Designing a minibinder against an Ignicoccus thiamine-binding protein domain

The target is a thiamine-binding protein domain-containing protein from Ignicoccus; the sequence used may be one domain of it.

Target sequence: MYLVEYQVLPLGTCSPSVSDLVAEAVDVIRKRNLEFRVTPMGTVVKLPSLEEAGALAQEIVERLRDKGVKRVVMVMRADVRFDKELDMDKKVEAVLEKLEKS

Starting binder sequence: HLSEQERAALAEAEFKERFIAVLREKGGKMTILELQFILFGPLQKYVAESPDPDAAVDLYQSYSDRARQDPEAFAREVAALARRAGVEVRH

Backbone model:
């Protein structure tokens, strides 16, 4: 399993609002019955393969296009480990804990 | 005319003023996590509206990278901006 962070940045003046467009992207993830967490920086999704990560990205972009978005920047950051199991809650919590300890 | 570095500095300065203004409107007490959500939300809007989208996207990535790679320093910076805005940081 892979943890992939999606950062979805709609560009230009468009309707609906940026917050609504981000919610559309999260709705795509939710409807696929994937394990995910919303963070301040983006949405972390647990996926069975990087091919599935690409398919999800494609569906998100298509959903935004259908909502009238003319340009979007999407960043995908895959955190891949072969030496231990990835745990979404521990990974997100570890980042948040480090931010709060400072 | 402007270098990449100069464009980045201008984008960051402009966004910081927007962030401080948002915090001043909200006021009160906030955790670091709450401040992060308040930072990245307006940052997404700044990126969407920017006349220089490449610099604005780079700013988003810079903040995202700093939050991930040096979270202690980033939290100190966010807390300092919150205090400038009159927002109390709680634990």
């Amino acid at each position: 399993m892979y943890l992939v962070e999606y950062q979805v940045l709609p560009l230009g003046t468009c309707s609906p609002s940026v917050s609504d467009l981000v919610a559309e992207a999260v709705d795509v993830i939710r409807k696929r019955n994937l394990e995910f967490r919303v963070t301040p920086m983006g949405t972390v999704v647990k996926l069975p393969s990087l091919e599935e990560a690409g398919a999800l990205a494609q569906e998100i972009v298509e959903r935004l296009r259908d909502k009238g978005v003319k340009r979007v920047v999407m960043v995908m950051r895959a955190d891949v480990r072969f030496d231990k199991e990835l745990d979404m809650d521990k990974k997100v919590e570890a980042v948040l804990e480090k931010l709060e300890k400072s | 005319h402007l270098s990449e570095q100069e464009r980045a500095a201008l984008a960051e300065a402009e966004f910081k003023e927007r962030f401080i203004a948002v915090l001043r409107e909200k006021g009160g007490k906030m955790t670091i996590l709450e401040l992060q959500f308040i930072l990245f939300g307006p940052l997404q809007k700044y990126v969407a509206e920017s006349p220089d989208p490449d610099a604005a996207v780079d700013l988003y990535q810079s903040y995202s990278d700093r939050a991930r790679q040096d979270p202690e320093a980033f939290a100190r910076e966010v807390a300092a901006l919150a205090r400038r805005a009159g927002v109390e940081v709680r634990h």

Every structure and every effect described here was computed, the effects from a structure prediction model's own score for the interface, and nothing was measured in a laboratory.

1. The first variant carried a single mutation, A75T, in helix 4 of the binder. It was computed to be neutral, so the starting design remained the baseline. Ala75 had packed against the target's Leu99. Thr75 instead formed a side-chain hydrogen bond to the backbone of Leu99 and packed against the target's Ser102. A plausible reading is that the new polar contact roughly made up for the lost hydrophobic one.

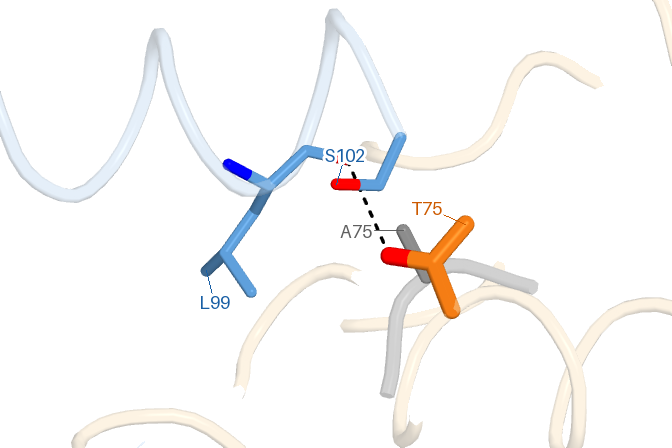
Close-up of A75T, with the old side chain in gray, the new one in orange and the target's Leu99 and Ser102 in blue. Here and below, any dashes link polar atoms that lie close in one sampled model; the text counts only contacts that most of the models share.

2. The next variant combined Q5R in helix 1, Q36H and Q44R in helix 2, and Y60F in helix 3. It ranked far higher by prediction and became the new baseline. Gln44 had only grazed the target's Val8, Leu9, Val18 and Val22, whereas the longer Arg44 formed side-chain hydrogen bonds to the backbone of Pro40 and Met41. His36 kept the packing on the target's Pro40 and added Leu99. Phe60 gave up a hydrogen bond to the backbone of Met41 but still packed on the target's Gln7 and Leu9. Residue 5 touched nothing on the target in either form. The new hydrogen bonds from Arg44 may have helped, but the four mutations were not separated.

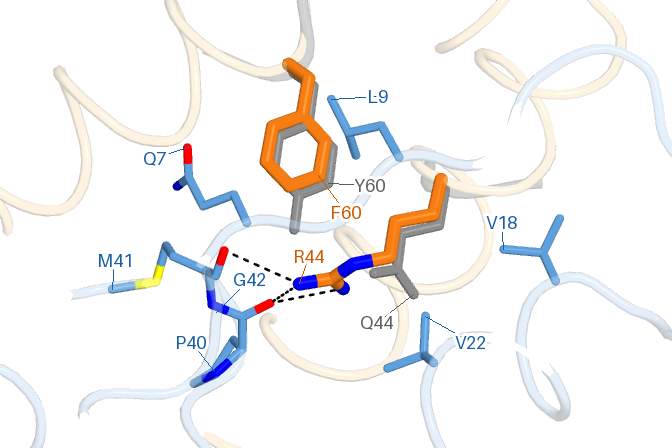
Close-up of Q44R and Y60F with the target's Gln7, Leu9, Val18, Val22, Pro40, Met41 and Gly42.

3. F40G, R44Q and A48L in helix 2 were then tried with S64F in helix 3. The predicted effect was strongly negative, and the baseline stayed. In the baseline, Phe40 packed on the target's Pro40 and Met41, Arg44 bonded to the backbone of the same two residues, Ala48 shared a backbone-to-backbone hydrogen bond with Gly12, and Ser64 hydrogen-bonded to Gln7. The model could not place the variant with confidence, so there are no new contacts to compare. Glycine has no side chain with which to replace the phenylalanine ring, which may be part of the loss, but the blame cannot be divided.

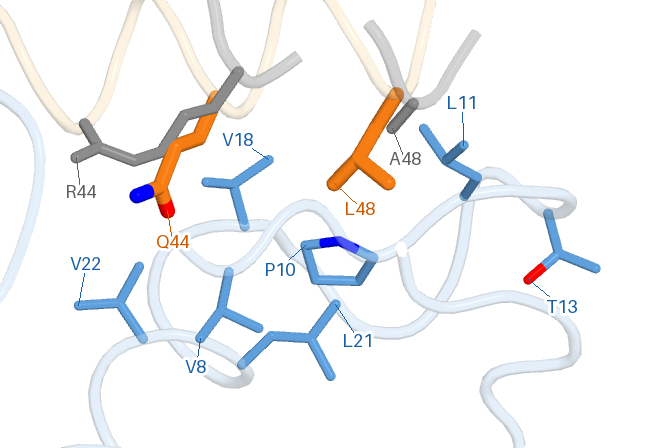
Close-up of R44Q and A48L with the target's Val8, Pro10, Leu11, Thr13, Val18, Leu21 and Val22.

4. V47N, alone, changed a helix 2 residue near the target's loop. It was computed to be unfavorable, and the baseline was kept. Val47 had lightly touched the target's Leu9 and Leu11; Asn47 touched both and Pro10 as well. Binder Asp54 even regained a salt bridge with the target's Arg71. Contacts therefore do not account for the drop, though placing a polar side chain among hydrophobic neighbors is a likely cost.

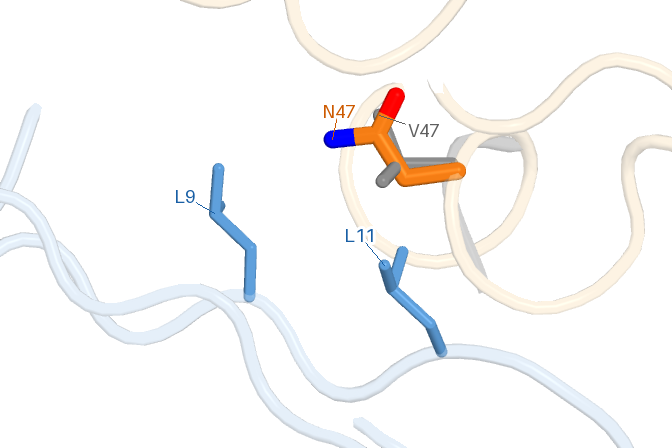
Close-up of V47N with the target's Leu9 and Leu11.

5. F40M, also alone, replaced an aromatic side chain in the middle of helix 2 with a flexible one. This variant ranked lower in the prediction and was not carried forward. Phe40 had packed on both Pro40 and Met41 of the target, while Met40 packed only on Pro40. Binder Ser64 also lost its packing on Met41. The likely reason is that methionine, though hydrophobic, lacks the ring that covered both residues.

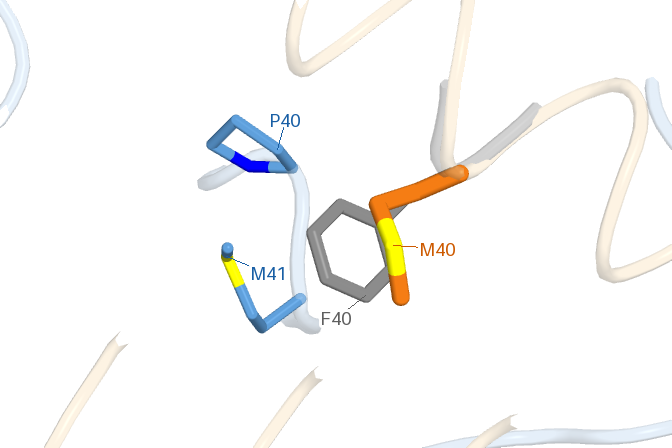
Close-up of F40M with the target's Pro40 and Met41.

6. Four mutations came together here: H36N and R44E in helix 2, F60R in helix 3 and R76K in helix 4. The variant was computed to be highly unfavorable, leaving the baseline in place. His36 had packed on the target's Pro40 and Leu99, Arg44 had bonded to the Pro40 and Met41 backbone, Phe60 had packed on Gln7 and Leu9, and Arg76 had only brushed Ser102. No reliable placement was predicted for the variant. F60R put a positive charge where an aromatic ring had met the target's Leu9, a probable penalty, but one that was not isolated.

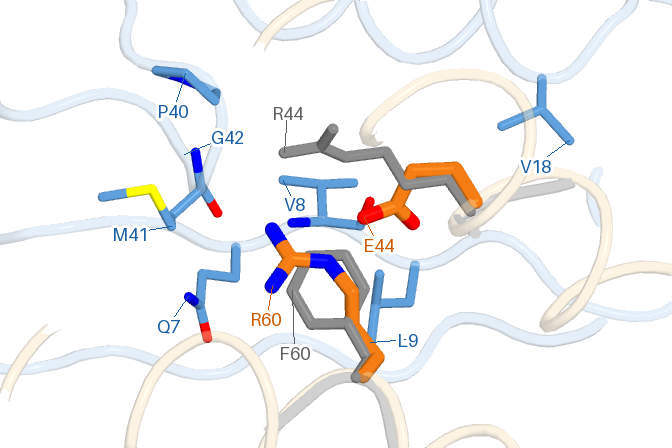
Close-up of F60R and R44E, with the variant laid onto the earlier design's pose, and the target's Gln7, Val8, Leu9, Val18, Pro40, Met41 and Gly42.

7. L33K and F37V in helix 2 were joined by D54Y and F60I in helix 3. The predicted effect was negative, and the baseline did not change. Lys33 gained a salt bridge with the target's Glu100 but lost Leu33's packing on Pro40. Val37 only skimmed Pro40, where Phe37 had packed on both Thr39 and Pro40. Ile60 kept Leu9 but not Gln7, and residue 54 stayed at the edge of Arg71 in both forms. The smaller side chains at 37 and 60 probably covered less of the target, and the new salt bridge did not offset the combined loss.

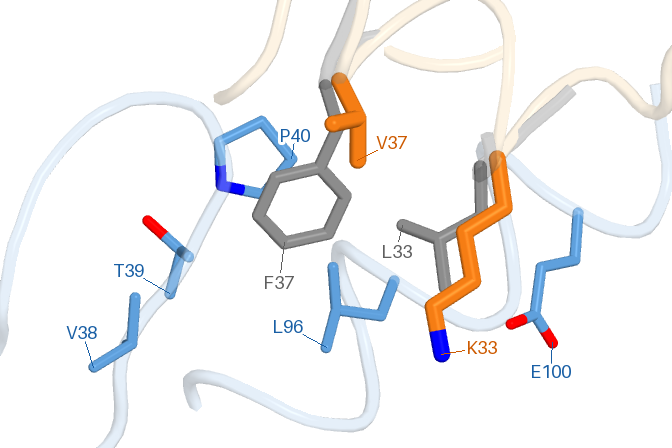
Close-up of L33K and F37V with the target's Val38, Thr39, Pro40, Leu96 and Glu100.

8. This variant held F40M and K45E in helix 2, A67V in helix 3 and A75L in helix 4. It ranked lower by prediction, so the baseline stood. Met40 again packed on the target's Pro40 but not Met41. Glu45 packed on Val18, Val67 kept Ala67's packing on Met41, and Leu75 packed on Leu99, which Ala75 had barely reached. Binder Leu33 lost its packing on Glu100. The drop fits the one computed for F40M alone, and the added bulk elsewhere brought no visible rescue.

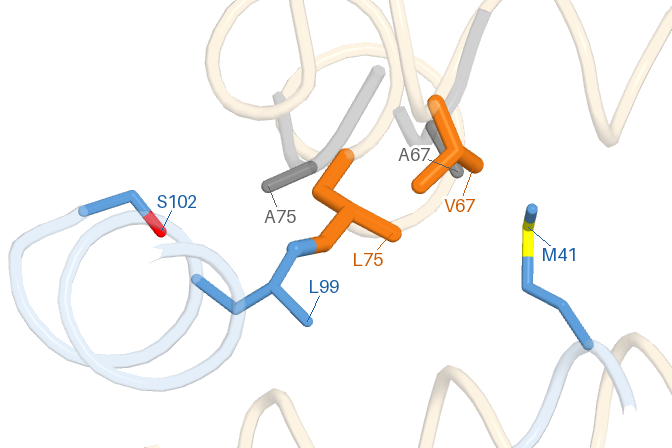
Close-up of A67V and A75L with the target's Met41, Leu99 and Ser102.

9. K16R was a single mutation in helix 1, away from the target. Its predicted effect was negligible, and the baseline was retained. Neither Lys16 nor Arg16 had a steady contact with the target. The only shift was at binder Ile32, which packed on Ser102 instead of Glu100. Swapping one positive charge for another at a site without contacts would be expected to matter little.

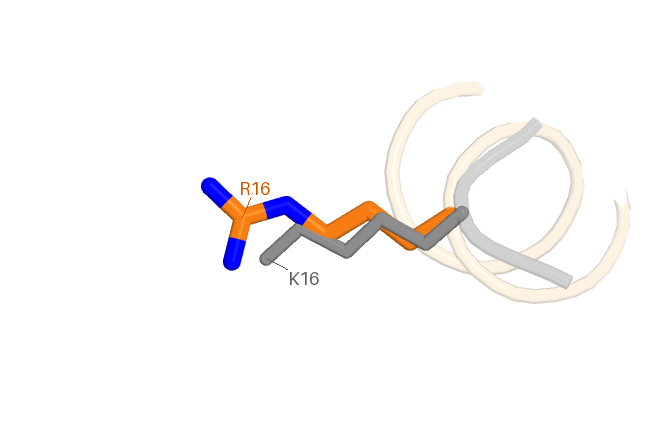
Close-up of K16R, with no target residue near enough to be drawn.

10. F40L and R44A in helix 2, R68P in helix 3 and R76I in helix 4 were tested together. The variant was computed to be far less favorable, and the baseline was kept. Besides the contacts of Phe40 and Arg44 already described, the baseline had Arg68 in a salt bridge with the target's Glu5 and packed on Arg77, despite the like charge there. The variant could not be placed confidently. Neither alanine nor proline can supply the charge or hydrogen bonds of the arginines they replaced, which may explain much of the loss, though not which mutation mattered most.

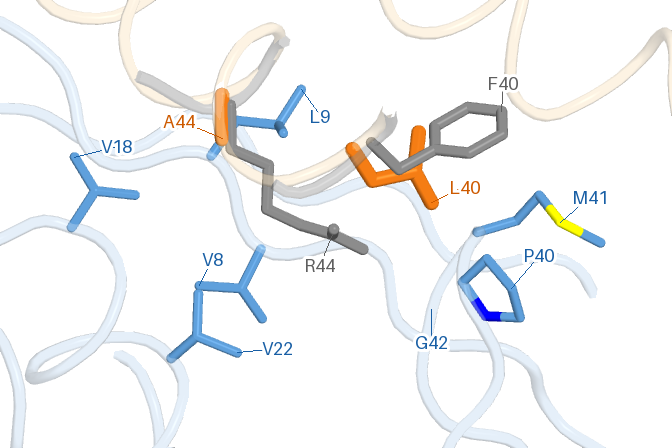
Close-up of R44A and F40L, with the variant laid onto the earlier design's pose, and the target's Val8, Leu9, Val18, Val22, Pro40, Met41 and Gly42.

11. I32A and R44E in helix 2 were combined with R68F in helix 3 and P71Q at helix 4. By prediction this variant ranked far lower, and the baseline remained. Ile32 had packed on the target's Leu99 and Glu100, and Pro71 on Lys98 and Leu99. With no trustworthy pose for the variant, its contacts are unknown. Shrinking Ile32 and removing both arginine charges plausibly weakened several parts of the interface at once.

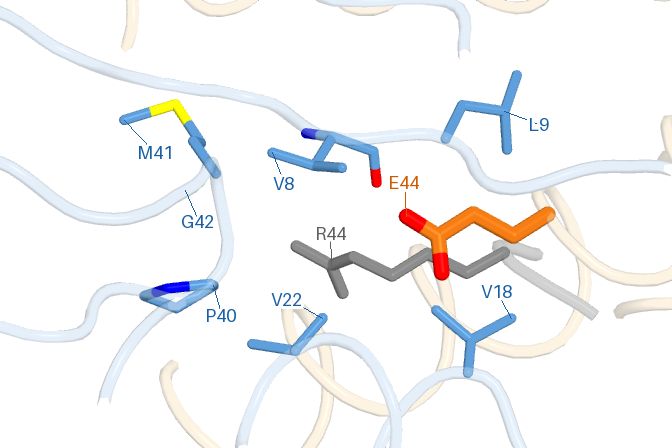
Close-up of R44E with the target's Val8, Leu9, Val18, Val22, Pro40, Met41 and Gly42.

12. K45G, on its own, removed a long charged side chain from helix 2. It was computed to be about neutral, and the baseline was unchanged. Both Lys45 and Gly45 merely brushed the target's Val18. The lysine side chain evidently contributed little in the model.

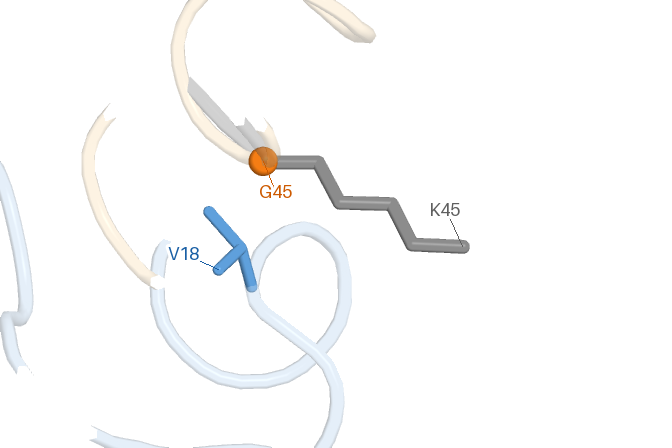
Close-up of K45G with the target's Val18.

13. P42Q was another single mutation in helix 2. It was computed to be favorable, and Gln42 joined the baseline. Neither residue had a steady contact with the target; the only gain was packing by binder Pro53 on Leu11. Contacts hardly explain the result. Proline is usually a poor fit within a helix, so the benefit may have come through the binder's own fold.

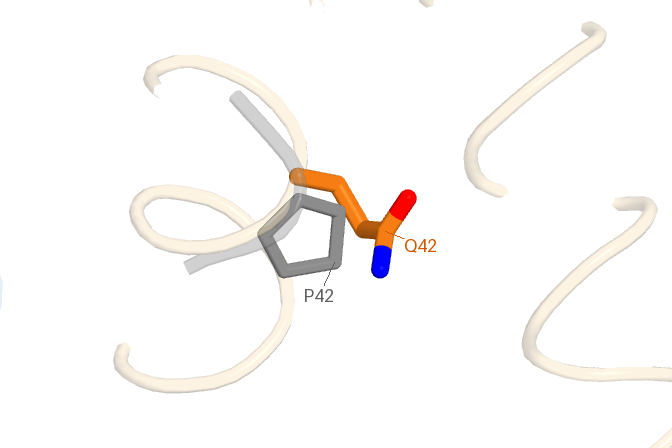
Close-up of P42Q, with no target residue near enough to be drawn.

14. L33I, F37Y and F40N in helix 2 were paired with A75L in helix 4. The predicted effect was negative, and the baseline carried on unchanged. Ile33 packed on the target's Leu96 and Leu99 but lost Pro40 and Glu100. Tyr37 kept Thr39 and Pro40 and added a side-chain hydrogen bond to the backbone of Val38. Asn40 still packed on Pro40 and Met41, and Leu75 gained Leu99, while binder His36 lost it. Polar asparagine in place of a phenylalanine is a likely liability on this hydrophobic patch, though the mutations were not tested apart.

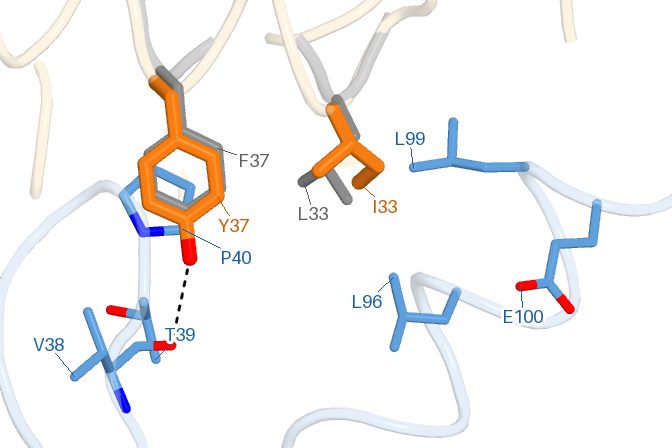
Close-up of F37Y and L33I with the target's Val38, Thr39, Pro40, Leu96, Leu99 and Glu100.

15. R44E and A48Q in helix 2 came with A67Y and R68Y in helix 3. This set ranked far lower in the prediction and was dropped. Gln48 kept the backbone bond to the target's Gly12 and added hydrogen bonds to Thr13 and to the backbone of Pro16 and Val18. Tyr67 still packed on Met41. Glu44, however, lost the bonds to the Pro40 and Met41 backbone, and Tyr68 had a hydrogen bond to Glu5 in place of a salt bridge. Losing two positive charges may have outweighed the new contacts.

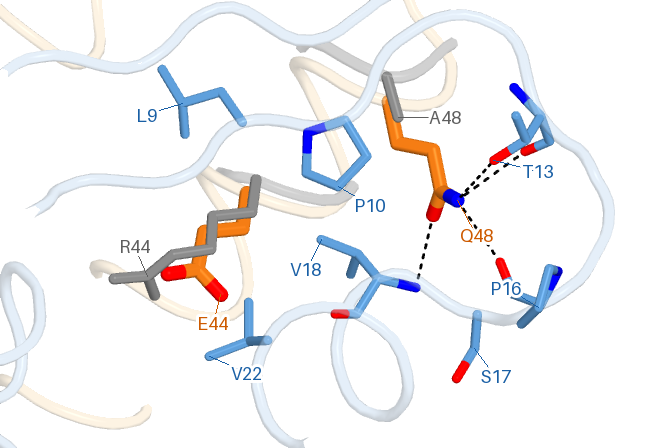
Close-up of A48Q and R44E with the target's Leu9, Pro10, Thr13, Pro16, Ser17, Val18 and Val22.

16. L33E, H36L and R44I in helix 2 were tried with Q61E in helix 3. The variant was computed to be strongly unfavorable, so the baseline held. Glu33 lost all of Leu33's packing and sat near the target's like-charged Glu100. Leu36 kept the contacts of His36. Ile44 packed on Val18 and Val22 but could not make the arginine's hydrogen bonds, and Glu61 lost Gln61's hydrogen bond to Gln7. Charge repulsion at Glu100 is a probable contributor, one among several.

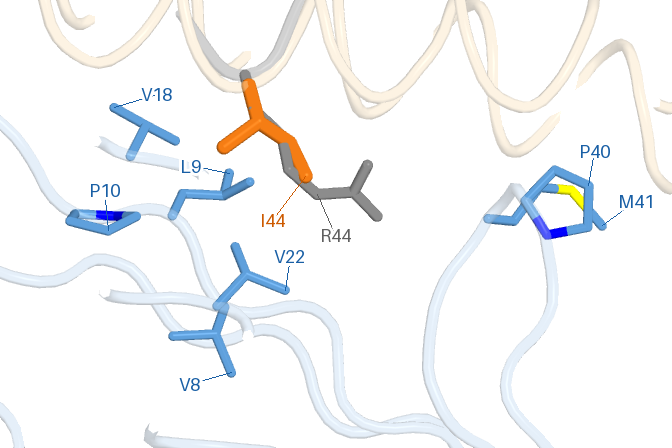
Close-up of R44I with the target's Val8, Leu9, Pro10, Val18, Val22, Pro40 and Met41.

17. The last variant joined I32M and F40L in helix 2 with P53V and R68G in helix 3. Its predicted effect was strongly negative, and it was not adopted. Met32 kept only Glu100 of the three target residues Ile32 had packed on, losing Leu99 and Ser102. Leu40 lost Met41, Val53 barely met Leu11, and Gly68 had no side chain to pair with Glu5. Arg44 moved its hydrogen bonding to the backbone of Val8, and Ala48 lost its bond to Gly12. So many contacts changed that the loss probably had several sources.

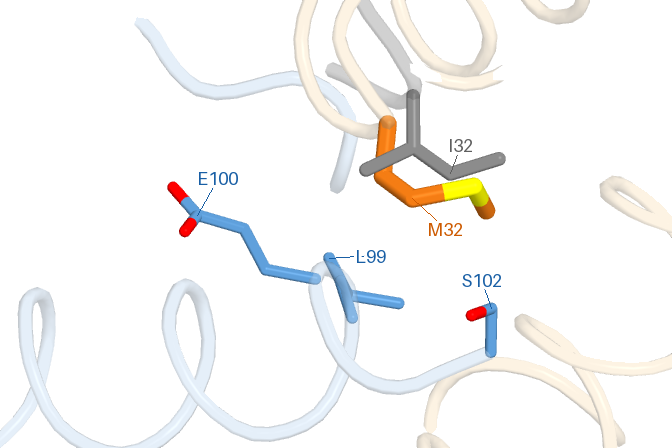
Close-up of I32M with the target's Leu99, Glu100 and Ser102.

The best design overall was therefore the baseline from variant 13, which carries Q5R, Q36H, Q44R, Y60F and P42Q and was predicted to rank far above the start.

Final binder sequence: HLSERERAALAEAEFKERFIAVLREKGGKMTILELHFILFGQLRKYVAESPDPDAAVDLFQSYSDRARQDPEAFAREVAALARRAGVEVRH

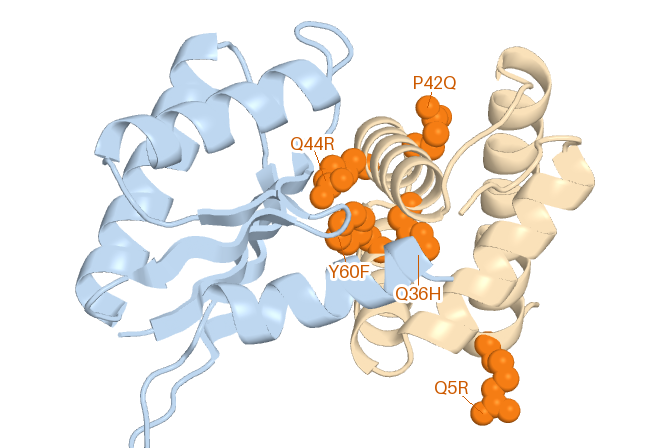
The whole final complex, with the target in pale blue, the binder in pale orange and the side chains that differ from the start as orange spheres.

What the predictions favor for this target is a mostly hydrophobic helix 2 laid over Pro40, Met41 and Leu99, anchored by a few well-placed polar groups. Position 40 has the clearest evidence: phenylalanine was preferred to methionine in isolation, and every variant with glycine, leucine or asparagine there also ranked lower. Positions 32, 33 and 37 appear to want their original isoleucine, leucine and phenylalanine, although replacements were tested only in combinations. Position 47 favors valine over asparagine.

Arginine looks best at 44, where it reaches the backbone of Pro40 and Met41, and at 68, where it pairs with Glu5. Every variant that replaced either one ranked far lower, but always alongside other mutations. Phenylalanine at 60 suits the contact with Leu9, again on shared evidence. Near Glu100, a negative charge is best avoided, and a lysine at 33 did not rescue its variant.

Positions 16, 45 and 75 tolerated the single changes to arginine, glycine and threonine, so they offer room to adjust other properties. Extra contacts alone were a poor guide: A48Q gained several within a variant that ranked far lower, while P42Q touched nothing and was still predicted to help. Testing the arginines at 44 and 68 one at a time would settle the most important open question.